# Minibinder design against a CopY family repressor

The target is a bacterial transcriptional repressor of the CopY family.

Target sequence: MAKKKAELPELSRAEYDILRVLWKGGEQTVREAHDQLQQTYGWAYTTTKTMMDRMVAKGLLRRDTFHGVFVYTPLISRPAGLARFIQFFADRVLETDPSAVVAMFAKSQAISQDEIHELEQLLHQQRQEVK

The starting design, a helical minibinder of 76 residues: SYSLKDAFYRFVDALRPVDSPDVRALLAELGEAYAEYEAALAAGDLSDEETDEAFIRSLRRLRRRYLRRVRRRARQ

Here is the predicted structure of the unmutated complex.
């Protein structure tokens, strides 16, 4: 699978939760994603559809047609979705290096070894771009 | 850009599935701190910025406590 761009996305909470559903379950229709989000948000189906189509326009999801139905695939990896928040949280909340937050997640087993590697590379690239 | 609530949500979300007594204790403490934060925002006795800063200080204390517990356990 091709690696995501180095630029870190800024995700709203709703965008993050939609991506989380897709990271867990893979490619899905709006109905499938909506049914999982309904307990959290209470949105109408059309609201979920509008959000996901806007996310396609923003480059966060890809929409394809399969047997006459739209299916959506995440274009942002879970590490990419976490990297911006970890940088913010480490810098502004904990006043520590982002690697310390990553290490805490690793010790807690909140992220996998493959995810740790990608996350560290993304955070390194972000620091060089912010200089 | 992130809000403090969004950053906190993602931090807790990443930890929530972990099956560890130390993490469960941390999550309980984080939940209490967040409840105090929400109550302080609702009361309005301080500015939102001051209330955010108080919440951040509590998060820093909880992180230090957690790391001390983990370090102590690792020495045993």
């Amino acid at each position: 699978m091709a690696k995501k761009k180095a630029e870190l996305p800024e995700l709203s909470r709703a965008e993050y939760d939609i991506l989380r559903v897709l990271w867990k379950g893979g490619e899905q229709t709006v109905r499938e994603a909506h049914d999982q989000l309904q307990q959290t948000y209470g949105w109408a189906y059309t609201t979920t559809k509008t959000m996901m189509d806007r996310m396609v326009a923003k480059g966060l999801l890809r929409r394809d047609t399969f047997h006459g139905v739209f299916v959506y695939t995440p274009l942002i990896s879970r590490p990419a979705g976490l990297a911006r928040f970890i940088q913010f949280f480490a810098d502004r909340v904990l006043e520590t290096d982002p690697s310390a937050v990553v290490a805490m997640f690793a010790k807690s087993q909140a992220i996998s070894q493959d995810e740790i590697h990608e996350l560290e590379q993304l955070l390194h690239q972000q620091r060089q771009e912010v200089k | 850009s992130y809000s403090l609530k969004d950053a906190f949500y993602r931090f807790v979300d990443a930890l929530r599935p972990v099956d560890s007594p130390d993490v469960r204790a941390l999550l309980a403490e984080l939940g209490e701190a967040y409840a105090e934060y929400e109550a302080a925002l609702a009361a309005g006795d301080l500015s939102d910025e001051e209330t955010d800063e108080a919440f951040i200080r509590s998060l820093r204390r909880l992180r230090r406590r957690y790391l001390r517990r983990v370090r102590r356990r690792a020495r045993q």

The site on the target includes a largely polar stretch from Glu10 to Arg20, hydrophobic helical residues such as Phe85, Phe89, Met104 and Phe105, and a loop from Lys107 to Ile111. All structures and outcomes here come from computational prediction, not from measurement.

Each mutant carries one swap in the binder and is compared with the template, the best design up to that point. Residues belong to the binder unless they are marked as the target's.

## Arg60→Gly

Arg60 sits in helix 3. The starting design has no reliable placement on the target, so its contacts are unknown. The mutant ranks worse and is dropped. It cannot be placed reliably either, so contacts offer no explanation.

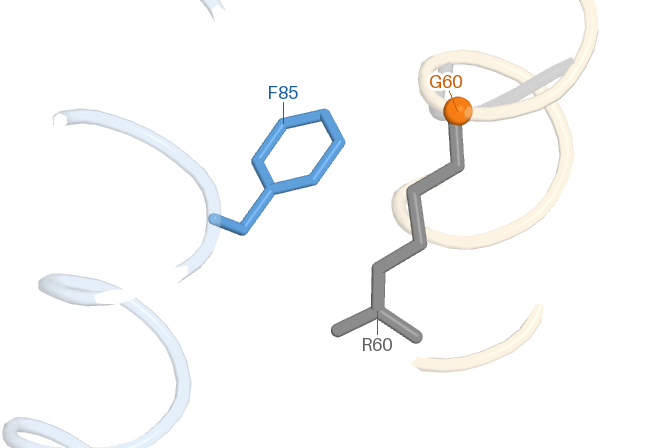
Arg60→Gly near target Phe85, with the old binder laid onto the new pose; the old side chain is gray, the new one orange and target residues blue. Throughout, dashed lines are the polar contacts of just the one model drawn; the text counts only contacts that most of the models share.

## Ala14→Leu

Ala14, in helix 1, likewise has no assignable contacts. This mutant ranks far better and becomes the template. The binder now takes a well-defined position, with Leu14 against target Leu82, Phe85 and Phe105. Leucine probably reaches into a hydrophobic patch that alanine is too short to fill, anchoring the helix.

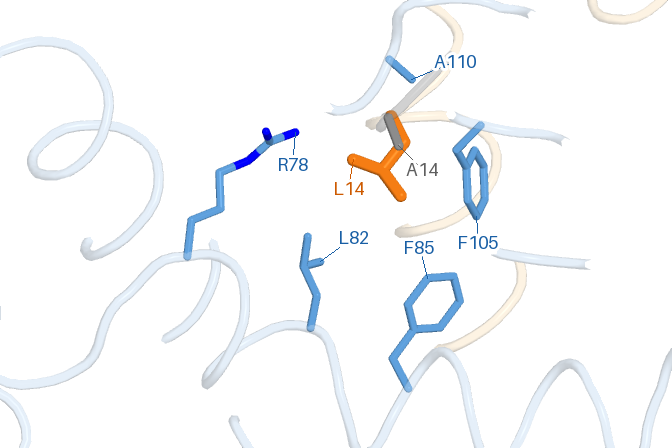
Ala14→Leu with target Leu82, Phe85 and Phe105.

## Asp6→Leu

Asp6 in helix 1 forms a salt bridge with target Arg13. Predicted affinity is lower with leucine, so the template stays. Leu6 rests against target Ser12 and Arg13 but cannot pair with a charge, which is the likely cost. Ser1 and Tyr2 also lose contacts.

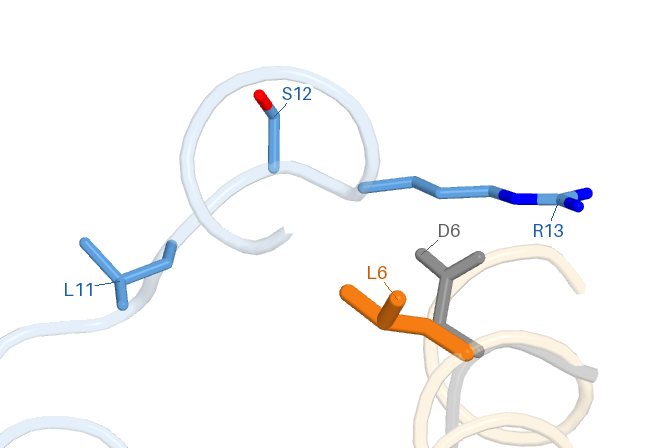
Asp6→Leu beside target Leu11, Ser12 and Arg13.

## Arg60→Met

In the current template, Arg60 lies along target Leu94 and Glu95, makes a salt bridge with that glutamate and hydrogen-bonds to the backbone of target Val93. The methionine mutant ranks far worse and is discarded. Its position on the target becomes uncertain. Methionine is also long and flexible, which suggests that arginine's charged, hydrogen-bonding tip is what matters.

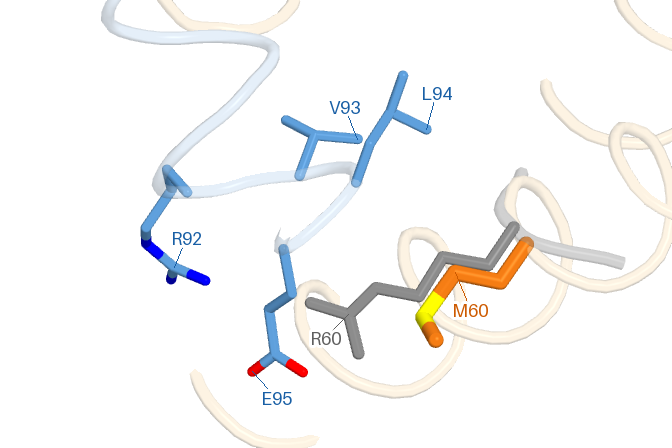
Arg60→Met laid onto the template's pose, with target Arg92, Val93, Leu94 and Glu95.

## Phe11→His

Phe11 in helix 1 nestles among target Phe89, Met104 and Phe105. With histidine, predicted affinity is far lower, and the swap is not kept. The complex no longer has a dependable arrangement. A smaller, more polar ring is probably a poor match for these greasy neighbors.

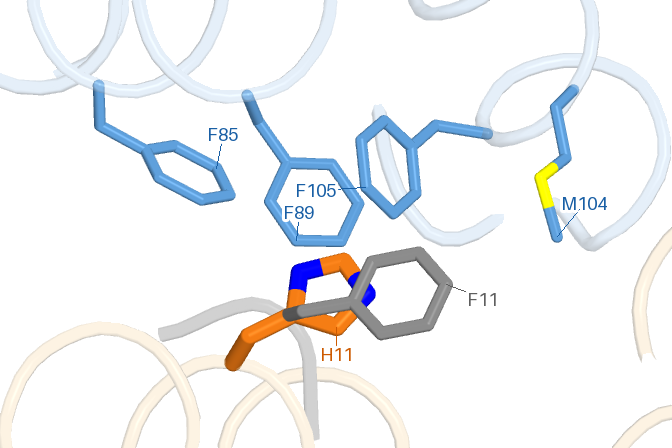
Phe11→His laid onto the template's pose, among target Phe85, Phe89, Met104 and Phe105.

## Leu26→Val

Leu26, in helix 2, only grazes target Met104. The mutant ranks worse, so leucine stays. Val26 makes no lasting contact with the target, and Arg63 loses its contact with target Met104. The longer leucine may support the packing around that methionine, and valine is also less suited to a helix.

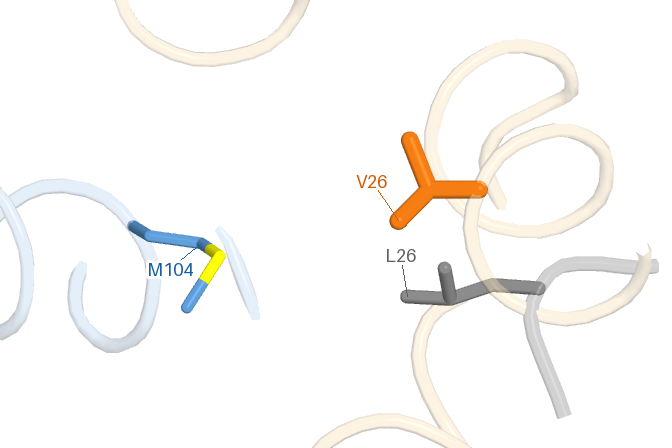
Leu26→Val near target Met104.

## Leu14→Glu

Leu14 occupies the patch formed by target Leu82, Phe85 and Phe105. Glutamate here ranks far worse and is rejected. The binder again lacks a settled position, as it does with alanine. Burying a charge among nonpolar groups is costly, and the three residues together point to a need for hydrophobic bulk.

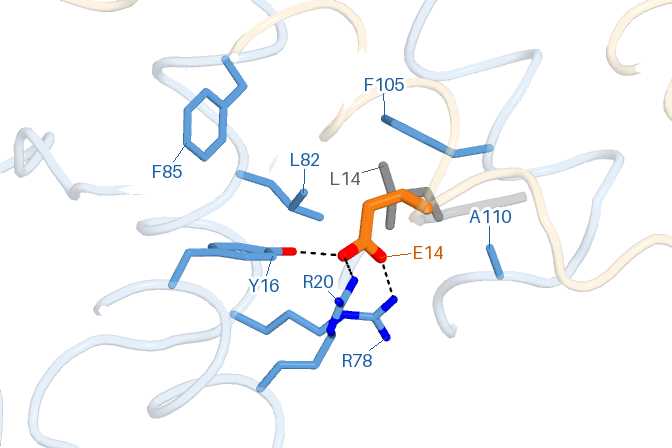
Leu14→Glu with surrounding target residues, including Arg78, Leu82, Phe85 and Phe105.

## Phe11→Tyr

This swap adds a hydroxyl to the ring that touches target Phe89, Met104 and Phe105. Predicted affinity is higher, and Tyr11 joins Leu14 in the template. Tyrosine keeps those partners and adds target Phe85. Nearby, Leu14 trades target Leu82 for target Ala110, while Arg10 and Val18 lose some contact. Unlike histidine, tyrosine preserves the full benzene ring, and its extra reach may improve the fit.

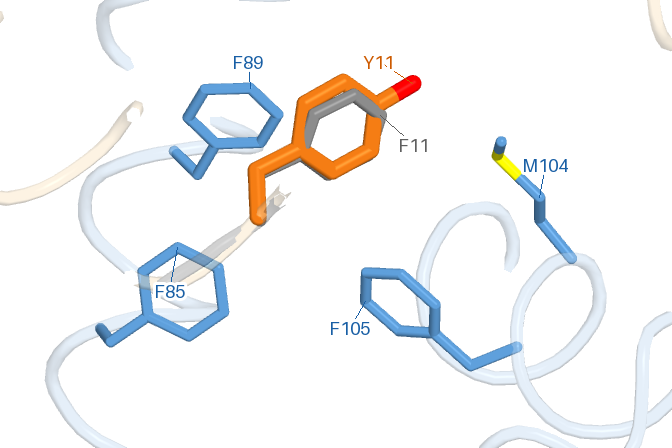
Phe11→Tyr among target Phe85, Phe89, Met104 and Phe105.

## Val18→Ile

Val18, in the loop after helix 1, touches target Ala110. The mutant ranks worse and is set aside. Ile18 meets target Ser108 instead, while Arg10 and Leu14 gain contacts. The larger side chain may shift the loop, but the contacts do not clearly explain the decline.

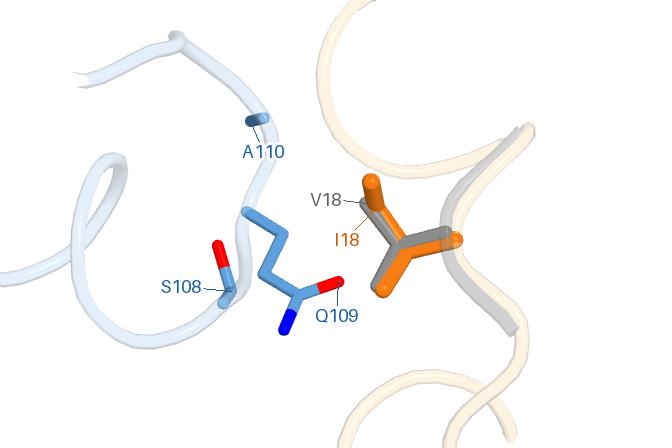
Val18→Ile beside target Ser108, Gln109 and Ala110.

## Arg63→Tyr

Arg63 in helix 3 leans on target Leu94 and Met104 without forming a salt bridge to the target. The mutant ranks far better, so the template now carries Leu14, Tyr11 and Tyr63. The new tyrosine keeps both partners and also touches target Thr96, to which it hydrogen-bonds. An aromatic ring probably suits this nonpolar surface better than a charge does. Contacts also shift around Tyr2, Asp6 and Ala7, so the gain may not be purely local.

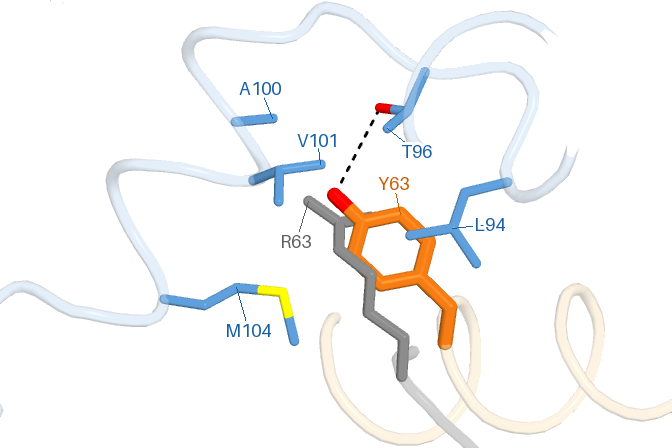
Arg63→Tyr with target Leu94, Thr96, Ala100, Val101 and Met104.

## Asp6→Gly

Asp6 now both lies against target Arg13 and pairs with its charge. Predicted affinity is lower with glycine, and aspartate is retained. Gly6 has no stable target contact, and Leu15, Pro17 and Val18 lose interactions too. As with leucine here, the missing salt bridge is the simplest explanation, though glycine may also loosen the helix.

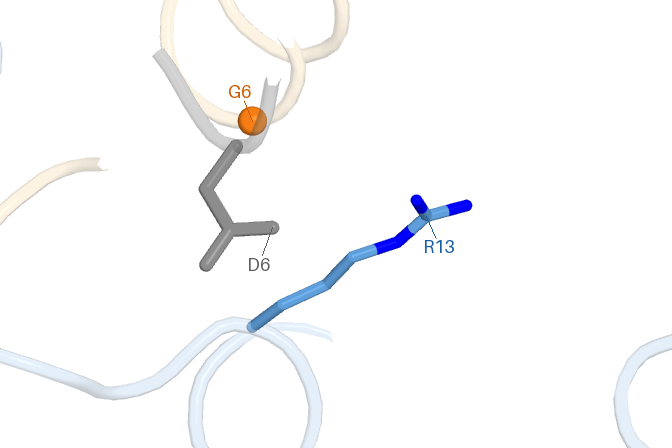
Asp6→Gly next to target Arg13.

## Leu59→Ala

Leu59 in helix 3 presses against target Val93. Shortening it gives a mutant that ranks far worse, leaving the template unchanged. Ala59 only brushes target Val93 and Leu94. Elsewhere, Glu53 gains a salt bridge to target Arg92, but Asp6 loses its own to target Arg13. Leucine's bulk probably helps seat the whole binder.

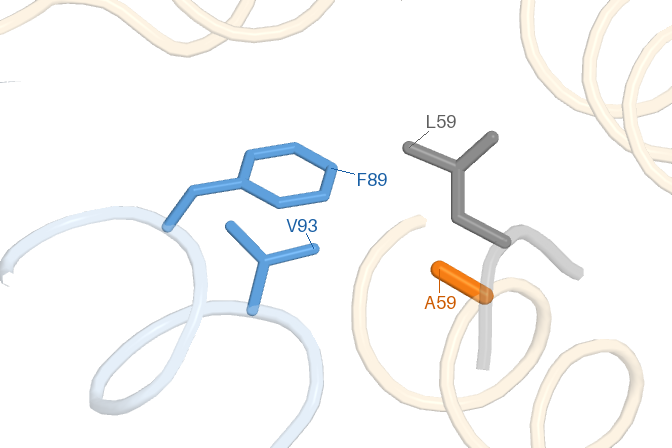
Leu59→Ala with target Phe89 and Val93.

## Ser1→Tyr

Ser1, at the N-terminus, makes a backbone hydrogen bond to target Glu10. Predicted affinity is far lower with tyrosine, so serine stays. The backbone bond survives, but Pro17, Val18 and Asp19 lose contacts with target Lys107 and Gln109. A bulky terminus may nudge the binder out of position, although nothing local accounts for so large a drop.

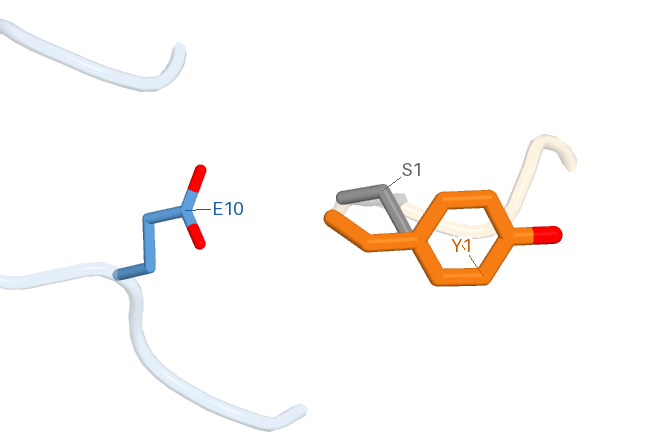
Ser1→Tyr beside target Glu10.

## Tyr2→Glu

Tyr2, just before helix 1, contacts target Glu10, Phe85 and Phe88 and hydrogen-bonds to the backbone of target Phe85. The glutamate mutant ranks worse and is not carried forward. Glu2 finds no consistent partner, and Ser1 loses its bond to target Glu10. Losing the ring is the likely cause, perhaps compounded by repulsion from that target glutamate.

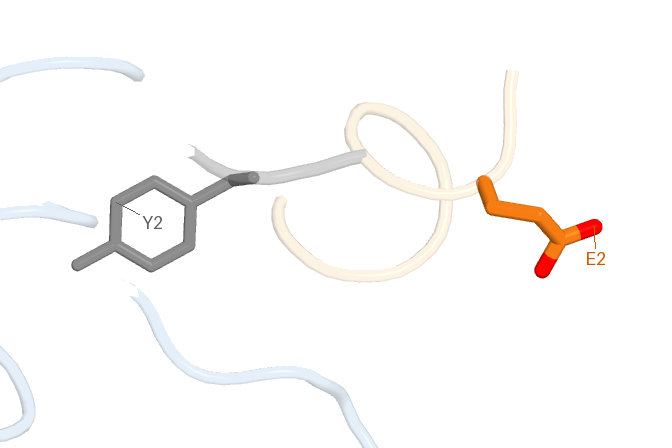
Tyr2→Glu with the old binder laid onto the new pose; no target residue is close enough to be drawn.

## Tyr2→Gln

Here a neutral amide replaces the same ring that touches target Glu10, Phe85 and Phe88. Predicted affinity is lower, and Tyr2 remains. Gln2 makes only faint contact with target Arg13, and Ser1 again loses its hydrogen bond. Since both charged and neutral replacements fall short, the missing tyrosine contacts seem a better explanation than charge.

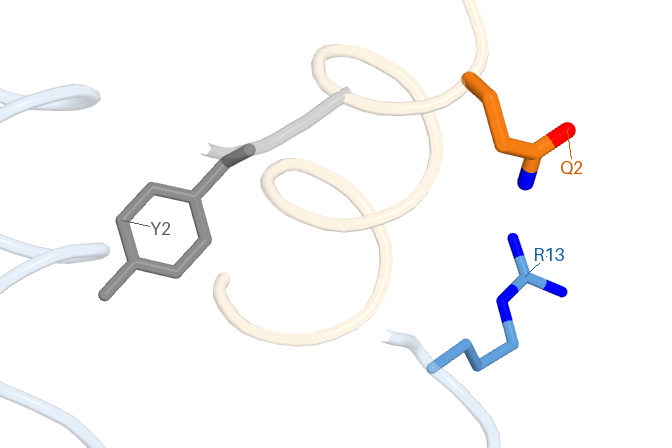
Tyr2→Gln near target Arg13, with the old binder laid onto the new pose.

## Ser1→His

Histidine replaces the terminal serine, whose backbone bonds to target Glu10. The mutant ranks worse and is dropped. The bond persists and no other contact changes, leaving the result unexplained. Taken with Ser1→Tyr, it hints that a small residue suits this position.

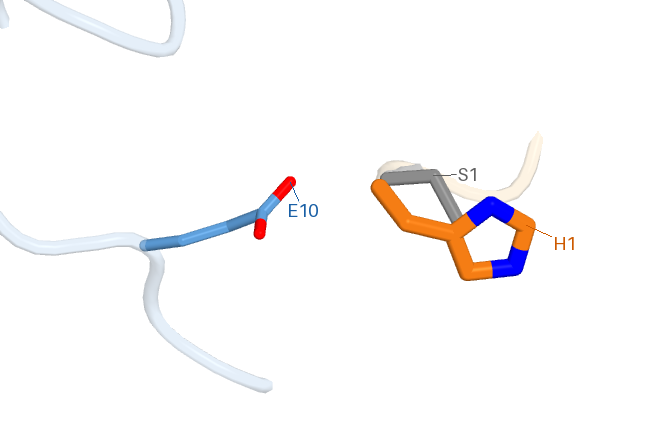
Ser1→His beside target Glu10.

## Arg10→Leu

Arg10 in helix 1 hydrogen-bonds to the backbone of target Leu11 and Ser12 and lies against target Tyr16 and Phe85. The mutant ranks about the same, and the template keeps arginine. Leu10 holds on to both aromatic partners without the hydrogen bonds, while Tyr2 and Tyr9 lose some interactions. Nonpolar contact may therefore be this position's main contribution.

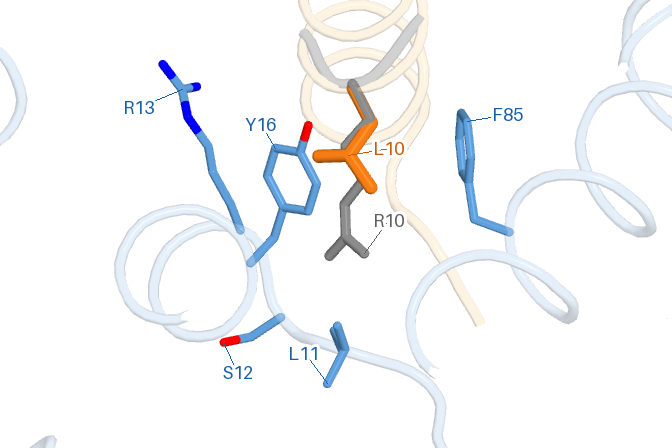
Arg10→Leu with target Leu11, Ser12, Arg13, Tyr16 and Phe85.

## The final design: Phe11→Tyr, Ala14→Leu and Arg63→Tyr

The best design combines these three swaps. It ranks far better than the start, and its interface is predicted with confidence.

Final sequence: SYSLKDAFYRYVDLLRPVDSPDVRALLAELGEAYAEYEAALAAGDLSDEETDEAFIRSLRRLYRRYLRRVRRRARQ

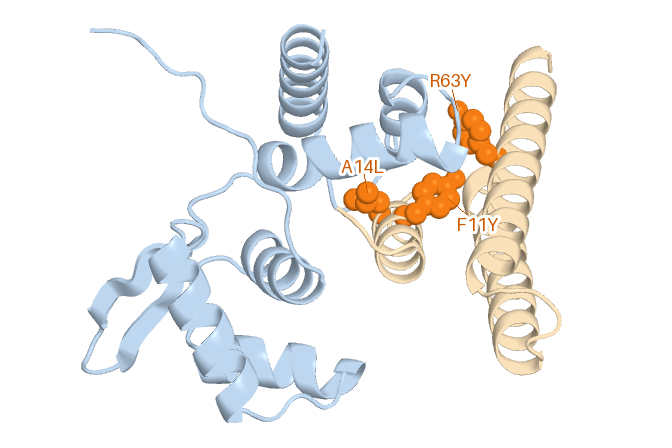
The whole final complex, with the target pale blue, the binder pale orange and the side chains that differ from the start as orange spheres.

## What this target wants from a binder

The predictions favor a hydrophobic center built from two binder helices. On helix 1, position 14 needs a leucine-like side chain for target Leu82, Phe85 and Phe105. Position 11 needs a large aromatic ring for target Phe89 and Met104, with tyrosine the best of those tried. On helix 3, Leu59 covers target Val93, and Tyr63 spans target Leu94 and Met104 while hydrogen-bonding to target Thr96.

Around that center, the models favor matched charges, with Asp6 facing target Arg13 and Arg60 facing target Glu95. They also prefer tyrosine at position 2, serine at 1, valine at 18 and leucine at 26. Position 10 accepts either arginine or leucine. Tyr9 and Asp13 make polar contacts with target Arg20, and the backbone of Pro17 and Asp19 pairs with the target's loop, but no swap tests these.

The changes to avoid, judging by predicted affinity, are adding polarity or charge in place of hydrophobic bulk at positions 11 and 14, shrinking Leu59, removing the charges at 6 and 60, and placing a bulky ring at position 1.